A binder for this site on a peptidyl-prolyl cis-trans isomerase from leotiomyceta faced a problem of mixed chemistry. Greasy and aromatic patches lay among lysines, arginines, acids and exposed backbone, so covering the former meant also satisfying the polar groups beside them. All structures and outcomes here are a model's predictions, plausible but untested by experiment.

Target sequence: MSSSETGLPEGWEIRRSNSKNLPYYFHAATKDSRWEPPAGTDPEKLKQYMAAHHSSKGVAPANYANSGDKIRAAHLLVKHRDSRRPASWREPNITRTKEEARKLIEGYEAQIQAYEGDASGFGGEPKSLSELATTESDCSSARKGGDLGFFGRGDMQKEFEEASFALEKGQVSKVVETASGLHLIQRLE

Starting minibinder: EEYFGEEFLRYVASLYEMYAEGNIDMLDLPIFVKYPYGPRALKRVRDYLPSEVQLEYEDYIDLMQ

Predicted complex (target, then binder):
């Protein structure tokens, strides 16, 4: 029988690189290290092990509370012509200026504030961030209502991380600028 | 800059299968833990994925860089 838990061949174990924060495969007897699973690995067991020990959701394993220092957030992204990659599932060449993008996202912000019970919102029908992201976000997460799942510190661009981790559950951020564009972020968990 | 070996790419592809089934999130994949790889390696991973997943992969990479 190969490894009972990881699916790796005998003598192999998974370790984490401190410098790269990635799992790697180590054979203690030979001191062999590699980034790829060694020959003879059971790919189905390895998939299950990686899902159980590296999932940010904790949903596939039953124990959500052991996700560590992670939060779950959704976002709505409005790209502009100066975004790092000015293209999205919505349009292949984004030409709007940053100023135009800001006006768009401020309108969405007002709709979201109205939905959340803030009296200051006036800009059309109240809508949740999730509803607006589904149709208006320039990120592929739009198909999940903007939900990015769980992430920890060190995972995201600094500006996005700082804004996300400053939120309380349910809170929506102010407009956040990153190299990707302009964001509204809502902490879900 | 180094490209990933073929076995690693097959392993990453198997994790995307789990992602497509809803068992893990995109951010759970080892490639997204931090900036461990240069642009050539990230492009090689992208090119290995089905076309409908490639855009989503690129969007998540952009959030992390």
């Amino acid at each position: 029988m190969s490894s009972s838990e990881t699916g790796l061949p005998e003598g192999w174990e998974i370790r984490r690189s401190n410098s790269k924060n990635l799992p790697y495969y180590f054979h203690a007897a030979t001191k062999d290290s590699r980034w790829e699973p060694p020959a003879g690995t059971d790919p189905e067991k390895l998939k299950q092990y990686m899902a159980a020990h590296h999932s940010s959701k904790g949903v596939a394993p039953a124990n959500y509370a052991n996700s560590g220092d992670k939060i779950r957030a959704a976002h709505l992204l409005v790209k502009h012509r100066d975004s790092r990659r000015p293209a999205s599932w919505r349009e292949p060449n984004i030409t709007r200026t940053k100023e135009e993008a800001r006006k768009l996202i401020e309108g969405y912000e007002a709709q979201i504030q109205a939905y959340e019970g803030d009296a200051s919102g006036f800009g059309g029908e109240p809508k949740s961030l999730s509803e607006l992201a589904t149709t208006e976000s320039d990120c592929s997460s739009a198909r999940k209502g903007g939900d990015l799942g769980f992430f920890g510190r060190g995972d995201m661009q600094k500006e996005f991380e700082e804004a996300s981790f400053a939120l309380e559950k349910g809170q929506v951020s102010k407009v956040v600028e990153t190299a990707s564009g302009l964001h509204l972020i809502q902490r879900l968990e | 800059e180094e490209y990933f070996g073929e076995e690693f790419l097959r392993y990453v592809a198997s994790l995307y299968e789990m992602y497509a089934e809803g068992n893990i999130d995109m951010l759970d994949l080892p490639i997204f833990v931090k900036y461990p790889y240069g642009p050539r390696a990230l492009k090689r991973v992208r090119d290995y994925l089905p076309s409908e997943v490639q855009l989503e992969y690129e969007d998540y990479i952009d959030l992390m860089q």

In the starting model, the binder's helix 1 touched the target's Pro37 and Arg143, helix 2 lay against target Leu22, Phe151 and Met156, and helix 4 ran from target Arg84 and Arg85 to Ser140 and Leu148. Mutations were always made in the binder, and each mutant was compared with the template, the best design up to that point.

## Position 34

Lys34Arg, in helix 2, was predicted to boost binding greatly. The lysine had no stable partner, whereas the arginine hydrogen-bonded to the backbone of target Asp155, as its long, donor-rich side chain is well suited to do. The binder also shifted, bringing its Ile31 onto target Asp155 and its Leu63 onto target Met156, while its Glu58 lost a salt bridge to target Arg85. The gain may have owed as much to this reseating as to the new bond. This mutant became the template.

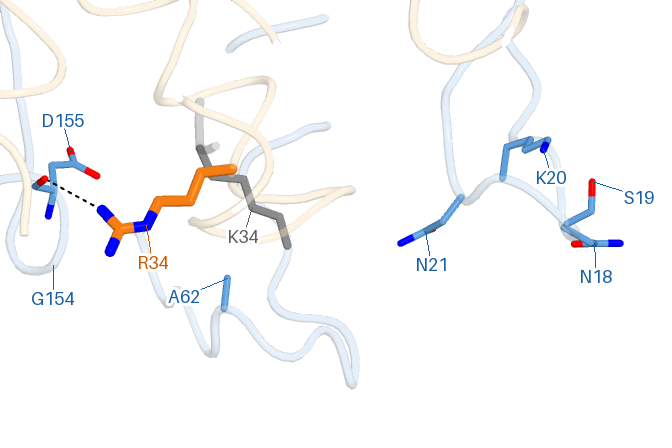
Lys34Arg near target Gly154 and Asp155, with the old side chain gray, the new one orange and target residues blue. In every panel, a dashed line is a polar contact in that particular model; a bond that most other predictions lack is treated as absent in the text.

## Positions 58 and 59

With Glu58Lys/Asp59Glu, in helix 4, the modelled interaction got weaker. Residue 58 still lay against target Arg85, but now put a positive charge beside it. Glu59 kept the aspartate's salt bridge to that arginine and its hydrogen bonds to target Ser140, though it no longer touched target Cys139. Repulsion was a plausible cause, but the longer acid could also have contributed. Neither mutation was kept.

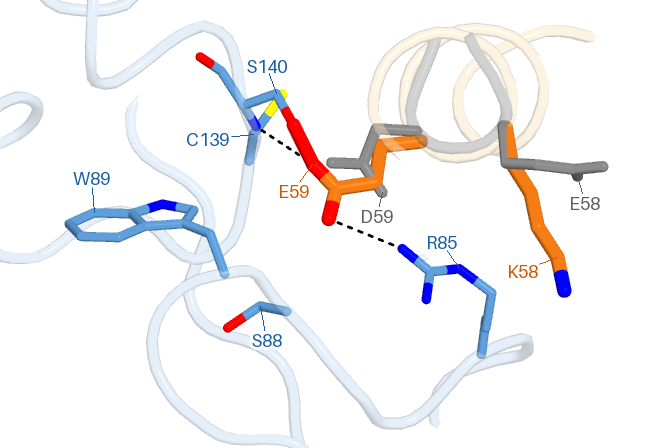
Glu58Lys/Asp59Glu near target Arg85, Cys139 and Ser140, with the old binder laid onto the new pose.

## Positions 23 and 58

The Asn23Ile/Glu58Leu mutant was predicted to bind more tightly. In the loop after helix 1, Asn23 had only grazed target Lys47; the isoleucine settled on target Ala51 and made a backbone hydrogen bond to target Ser55. Leu58 rested on target Arg85 as the glutamate had, without the lysine's repulsion. Burying more nonpolar surface probably helped, although the two contributions could not be separated. Both mutations were carried forward.

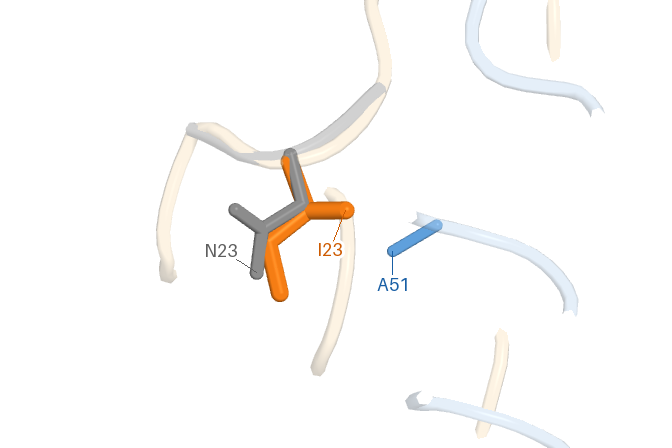
Asn23Ile beside target Ala51, with the old binder laid onto the new pose.

## Positions 27 and 60

Leu27Trp/Tyr60Phe was predicted to be very harmful. In helix 2, Leu27 had touched target Leu148, Phe151 and Met156, and the tryptophan kept only the latter two. In helix 4, Phe60 stayed on target Leu148 but lost the tyrosine's contact with target Ser141. The binder moved, breaking the hydrogen bond from its Tyr19 to target Arg143. The indole may have been too bulky for this patch, though the missing hydroxyl could not be excluded. The template stayed as it was.

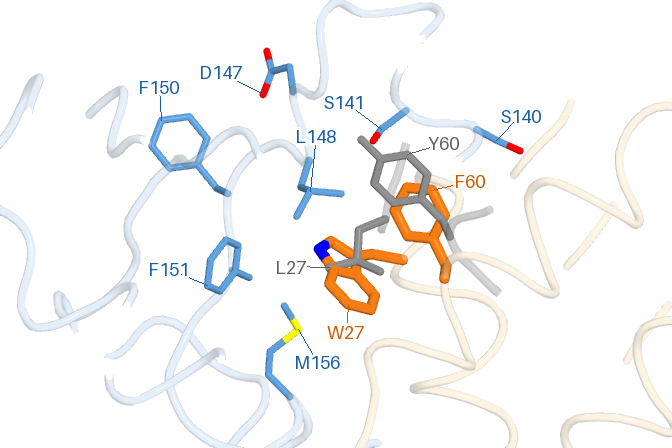
Leu27Trp/Tyr60Phe near target Ser141, Leu148, Phe151 and Met156.

## Positions 36 and 63

Pro36Tyr/Leu63Ser sharply diminished predicted binding. Leu63, in helix 4, had nestled among target His75, Leu148 and Met156. Serine preserved the backbone hydrogen bond to target Gln157 but gave up that packing, presumably leaving a hydrophobic hollow unfilled. In helix 2, residue 36 left target Trp35 for Met50, and the binder's neighbouring Tyr35 came off target Leu22. Either mutation could have done the damage, and both were dropped.

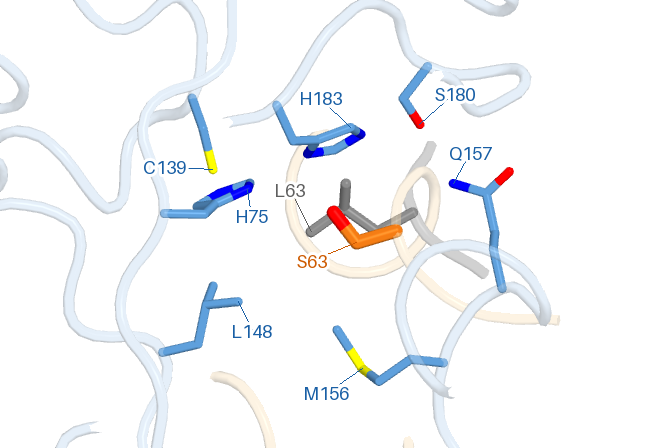
Leu63Ser among target His75, Leu148, Met156 and Gln157.

## Positions 28 and 36

Asp28Glu/Pro36Ala, both in helix 2, was predicted to be helpful. Asp28 had hydrogen-bonded to target Ser56, and the longer glutamate reached target His54 as well. Ala36 kept the proline's contact with target Trp35 and added target Glu36. Nearby, the binder's Glu21 and Ile23 closed onto target Lys47, while contacts with target Lys57 were lost. Extra reach at 28 and a small, helix-friendly residue at 36 were both reasonable explanations. The pair entered the template.

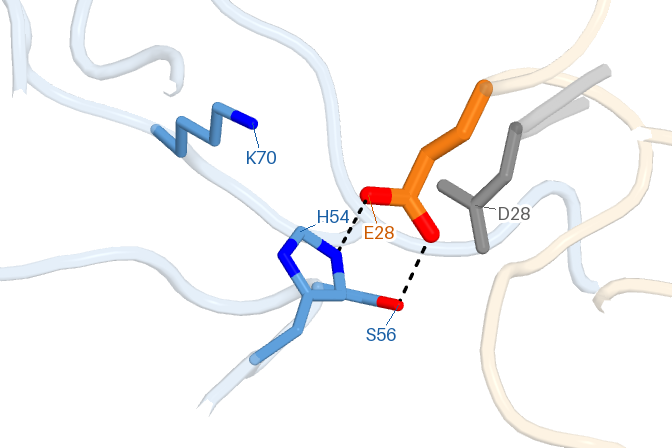
Asp28Glu near target His54 and Ser56.

## Position 25

Asp25Glu left predicted binding essentially unchanged. This loop aspartate had merely brushed target Ser56, Gly149 and Phe150, while the glutamate formed a salt bridge with target Lys144. An ion pair between flexible side chains may barely repay the cost of ordering and desolvating them. Asp25 was retained.

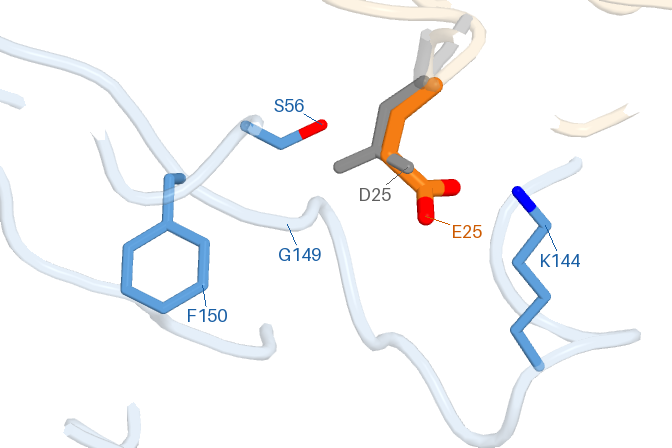
Asp25Glu near target Ser56, Lys144, Gly149 and Phe150.

## Positions 34 and 36

Arg34Lys/Ala36Ser was predicted to be harmless, but no improvement. Like the template's arginine, the lysine hydrogen-bonded to the backbone of target Gly154 and Asp155, although it did not pack against Asp155. Serine matched the alanine's contacts with target Trp35 and Glu36. Given the earlier gain from Lys34Arg, this suggested that either cation could serve once the rest of the interface held it within reach. The template kept Arg34 and Ala36.

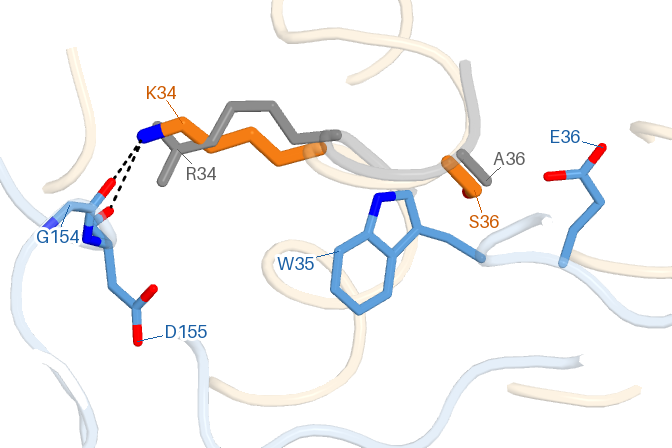
Arg34Lys/Ala36Ser near target Gly154, Asp155, Trp35 and Glu36.

## Positions 60 and 62

For Tyr60Leu/Asp62Tyr, in helix 4, the modelled interaction was about as strong as before. Leu60 scarcely reached target Leu148, on which the tyrosine had rested. Tyr62 traded the aspartate's salt bridge with target Arg85 for packing against it, while keeping contact with target Arg84 and backbone hydrogen bonds to target Gln157 and Ser180. Both positions seemed tolerant, unless a gain had masked a loss. The mutant was not adopted.

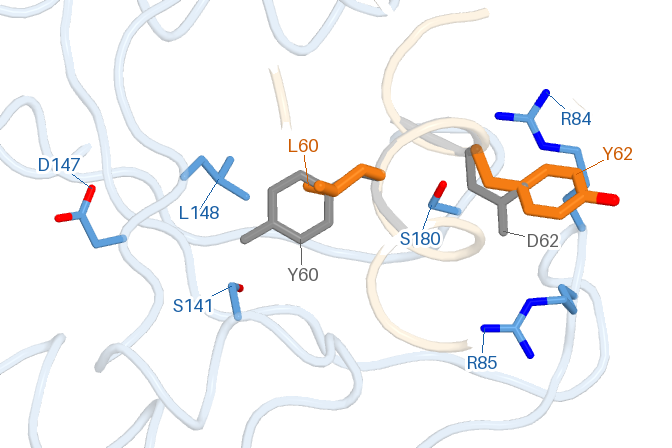
Tyr60Leu/Asp62Tyr near target Arg84, Arg85, Leu148 and Ser180.

## Positions 28 and 63

The Glu28Gly/Leu63Ile mutant was predicted to bind far more weakly. Glycine gave up the hydrogen bonds to target His54 and Ser56, whereas Ile63 kept the same partners as leucine. The binder shifted, and helix 1 lost contacts with target Pro37 and Lys47. This pointed toward position 28, where glycine could also have loosened the helix, but isoleucine's branching might have altered the fit too. Both were discarded.

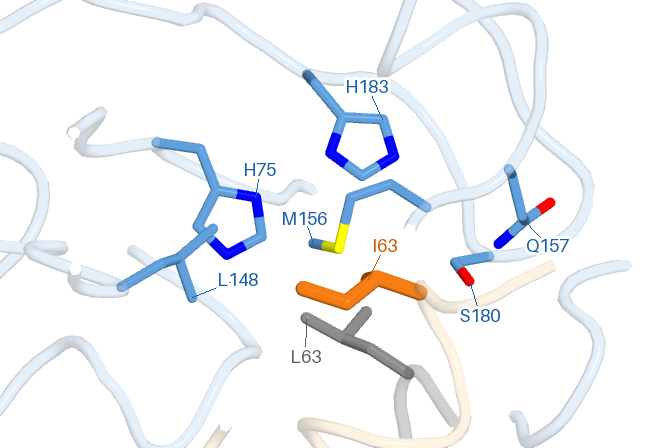
Leu63Ile among target His75, Leu148, Met156 and Gln157.

## Positions 11 and 32

Tyr11Gln/Phe32Tyr weakened the modelled interaction. In helix 1, Tyr11 had covered target Glu36 and Pro37; glutamine lay against target Trp35 and Glu36 instead, forfeiting a favourable kind of contact between an aromatic ring and proline. In helix 2, Tyr32 sat on target Leu22 and Pro23 just as phenylalanine had. The binder's Glu28 also lost its bond to target His54, so the cost could have come from the missing ring, the added hydroxyl or both. The template was unchanged.

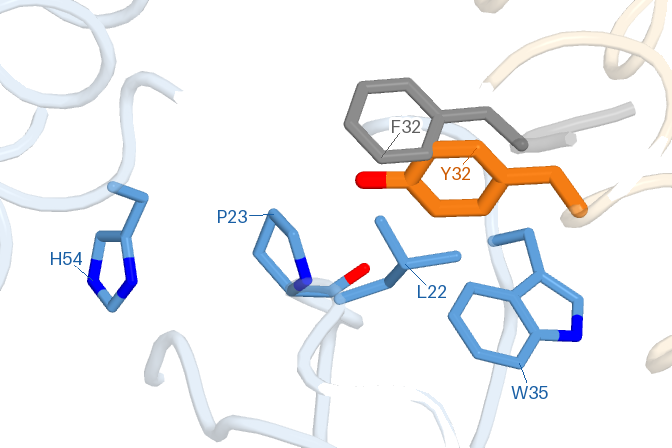
Phe32Tyr near target Leu22, Pro23, Trp35 and His54.

## Positions 17 and 28

A large loss of binding was predicted for Glu17Leu/Glu28Arg. In helix 1, Glu17 had paired with target Lys47, albeit close to the like charge of target Glu44, and leucine found no lasting contact. Arg28 abandoned target His54 and Ser56 for a salt bridge with target Asp155 and a hydrogen bond to the backbone of target Arg153. The binder moved, and its Tyr11 came off target Pro37. The new bonds apparently could not make up for the old arrangement, and neither mutation was kept.

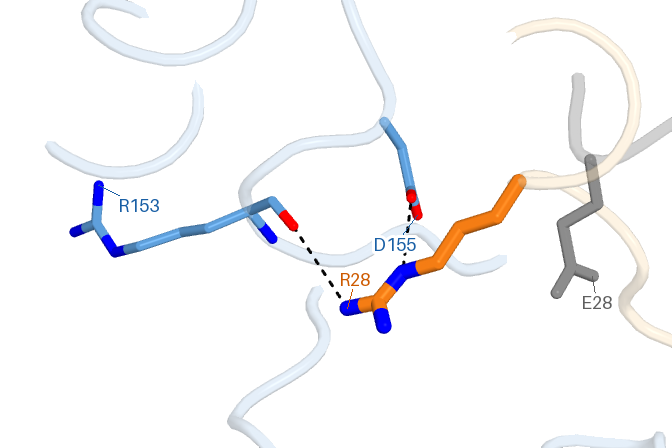
Glu28Arg near target Arg153 and Asp155, with the old binder laid onto the new pose.

## Position 63

On its own, Leu63Tyr was predicted to diminish binding. The tyrosine kept target His75 and the backbone bond to target Gln157, but left target Leu148 and Met156 for Leu77, Cys139, Ser180 and His183. The binder's Asp59 also stopped packing against target Ser140. Although the ring reached more of the target, it seemed to fit this hollow less well than leucine, which stayed.

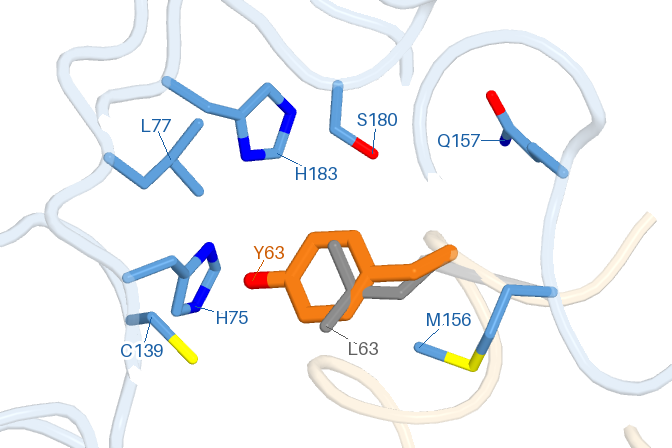
Leu63Tyr among target His75, Leu77, Cys139, Met156, Ser180 and His183.

## Position 62

Asp62Thr made no appreciable difference to predicted binding. Threonine kept the contact with target Arg84 and the backbone bond to target Gln157, but lost the salt bridge to target Arg85 and the bond to target Ser180. As with tyrosine here, the charge appeared dispensable, perhaps because the binder's Asp59 already paired with Arg85. The template retained Asp62.

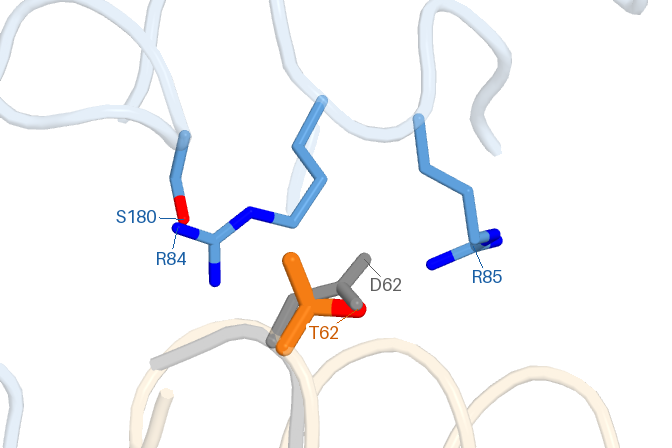
Asp62Thr near target Arg84, Arg85 and Ser180.

## Positions 24 and 28

With Ile24Phe/Glu28Arg, the modelled interaction got much weaker. Ile24, in the loop, had only skimmed target His54 and Ser56, and phenylalanine lay on target Ala60 instead. Arg28 again left His54 and Ser56, this time hydrogen-bonding to target Tyr64. The pose changed, pulling the binder's Phe32 off target Pro23. The recurring pattern implicated the loss of the acid at 28, although that change was never made alone. This mutant was set aside.

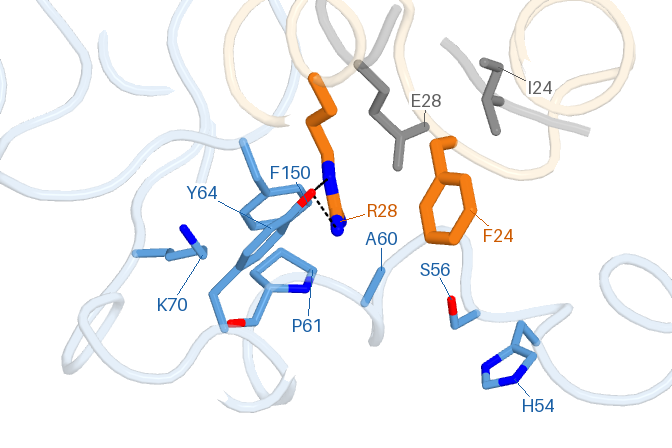
Ile24Phe/Glu28Arg near target His54, Ser56, Ala60 and Tyr64.

## Position 56

Glu56Pro was predicted to be neutral. Proline stayed against target Ser140 but could not keep the glutamate's salt bridge to target Arg143, which therefore seemed to contribute little. Proline is often tolerated near the start of a helix, which may explain why helix 4 accepted it. Glu56 remained in the template.

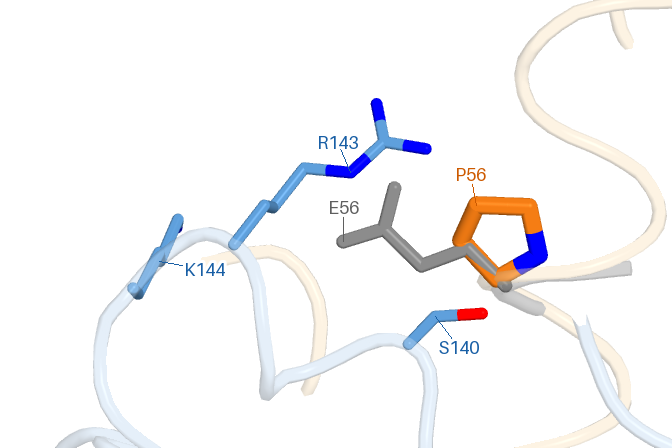
Glu56Pro near target Ser140, Arg143 and Lys144.

## Positions 21 and 36

Glu21Arg/Ala36Gly was predicted to weaken binding severely. In helix 1, Glu21 had both packed and formed a salt bridge with target Lys47, whereas arginine, probably repelled, found no partner. Glycine lost the alanine's contacts with target Trp35 and Glu36. As the binder shifted, its Glu17 also let go of Lys47 and its Leu27 left target Phe151. Charge reversal and the missing methyl group could each have contributed, and both mutations were dropped.

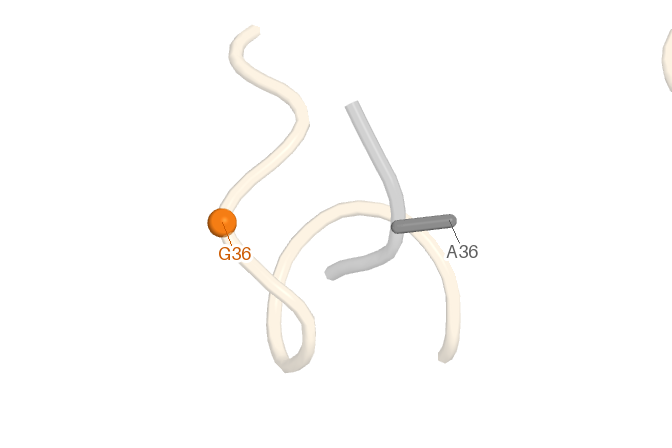
Ala36Gly, with the old binder laid onto the new pose and no target residue close enough to be drawn.

## What the predictions favor

The best design was the template carrying Asn23Ile/Asp28Glu/Lys34Arg/Pro36Ala/Glu58Leu. It was predicted to bind far more tightly than the starting minibinder, with a confidently modelled interface.

Final sequence: EEYFGEEFLRYVASLYEMYAEGIIDMLELPIFVRYAYGPRALKRVRDYLPSEVQLEYLDYIDLMQ

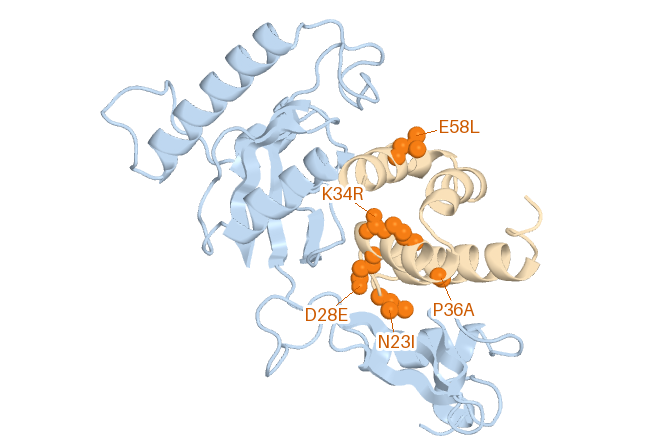
The whole final complex, with the target pale blue, the binder pale orange and the side chains that differ from the start as orange spheres.

The predictions favored well-fitted nonpolar side chains: leucine at binder position 63 among target His75, Leu148 and Met156, leucine at 27 on target Phe151 and Met156, and isoleucine at 23 on target Ala51. Aromatics at 11 and 32 covered the target's prolines, and a small side chain at 36, alanine or serine, suited target Trp35.

Among polar groups, they favored arginine at 34 against the target's Gly154–Asp155 backbone, with lysine tolerated in the later template, and glutamate at 28 for target His54 and Ser56. Acids at 17 and 21 faced target Lys47, and aspartate at 59 engaged target Arg85 and Ser140. Binder positions 25, 56 and 62 were permissive, and gaining or losing their salt bridges mattered little.

The changes to avoid, on these predictions, were positive charge at 21, 28 or 58, glycine at 28 or 36, large rings at 27, 36 or 63, and serine at 63. Apart from tyrosine at 63, all were tested alongside another mutation, so those warnings remain inferences.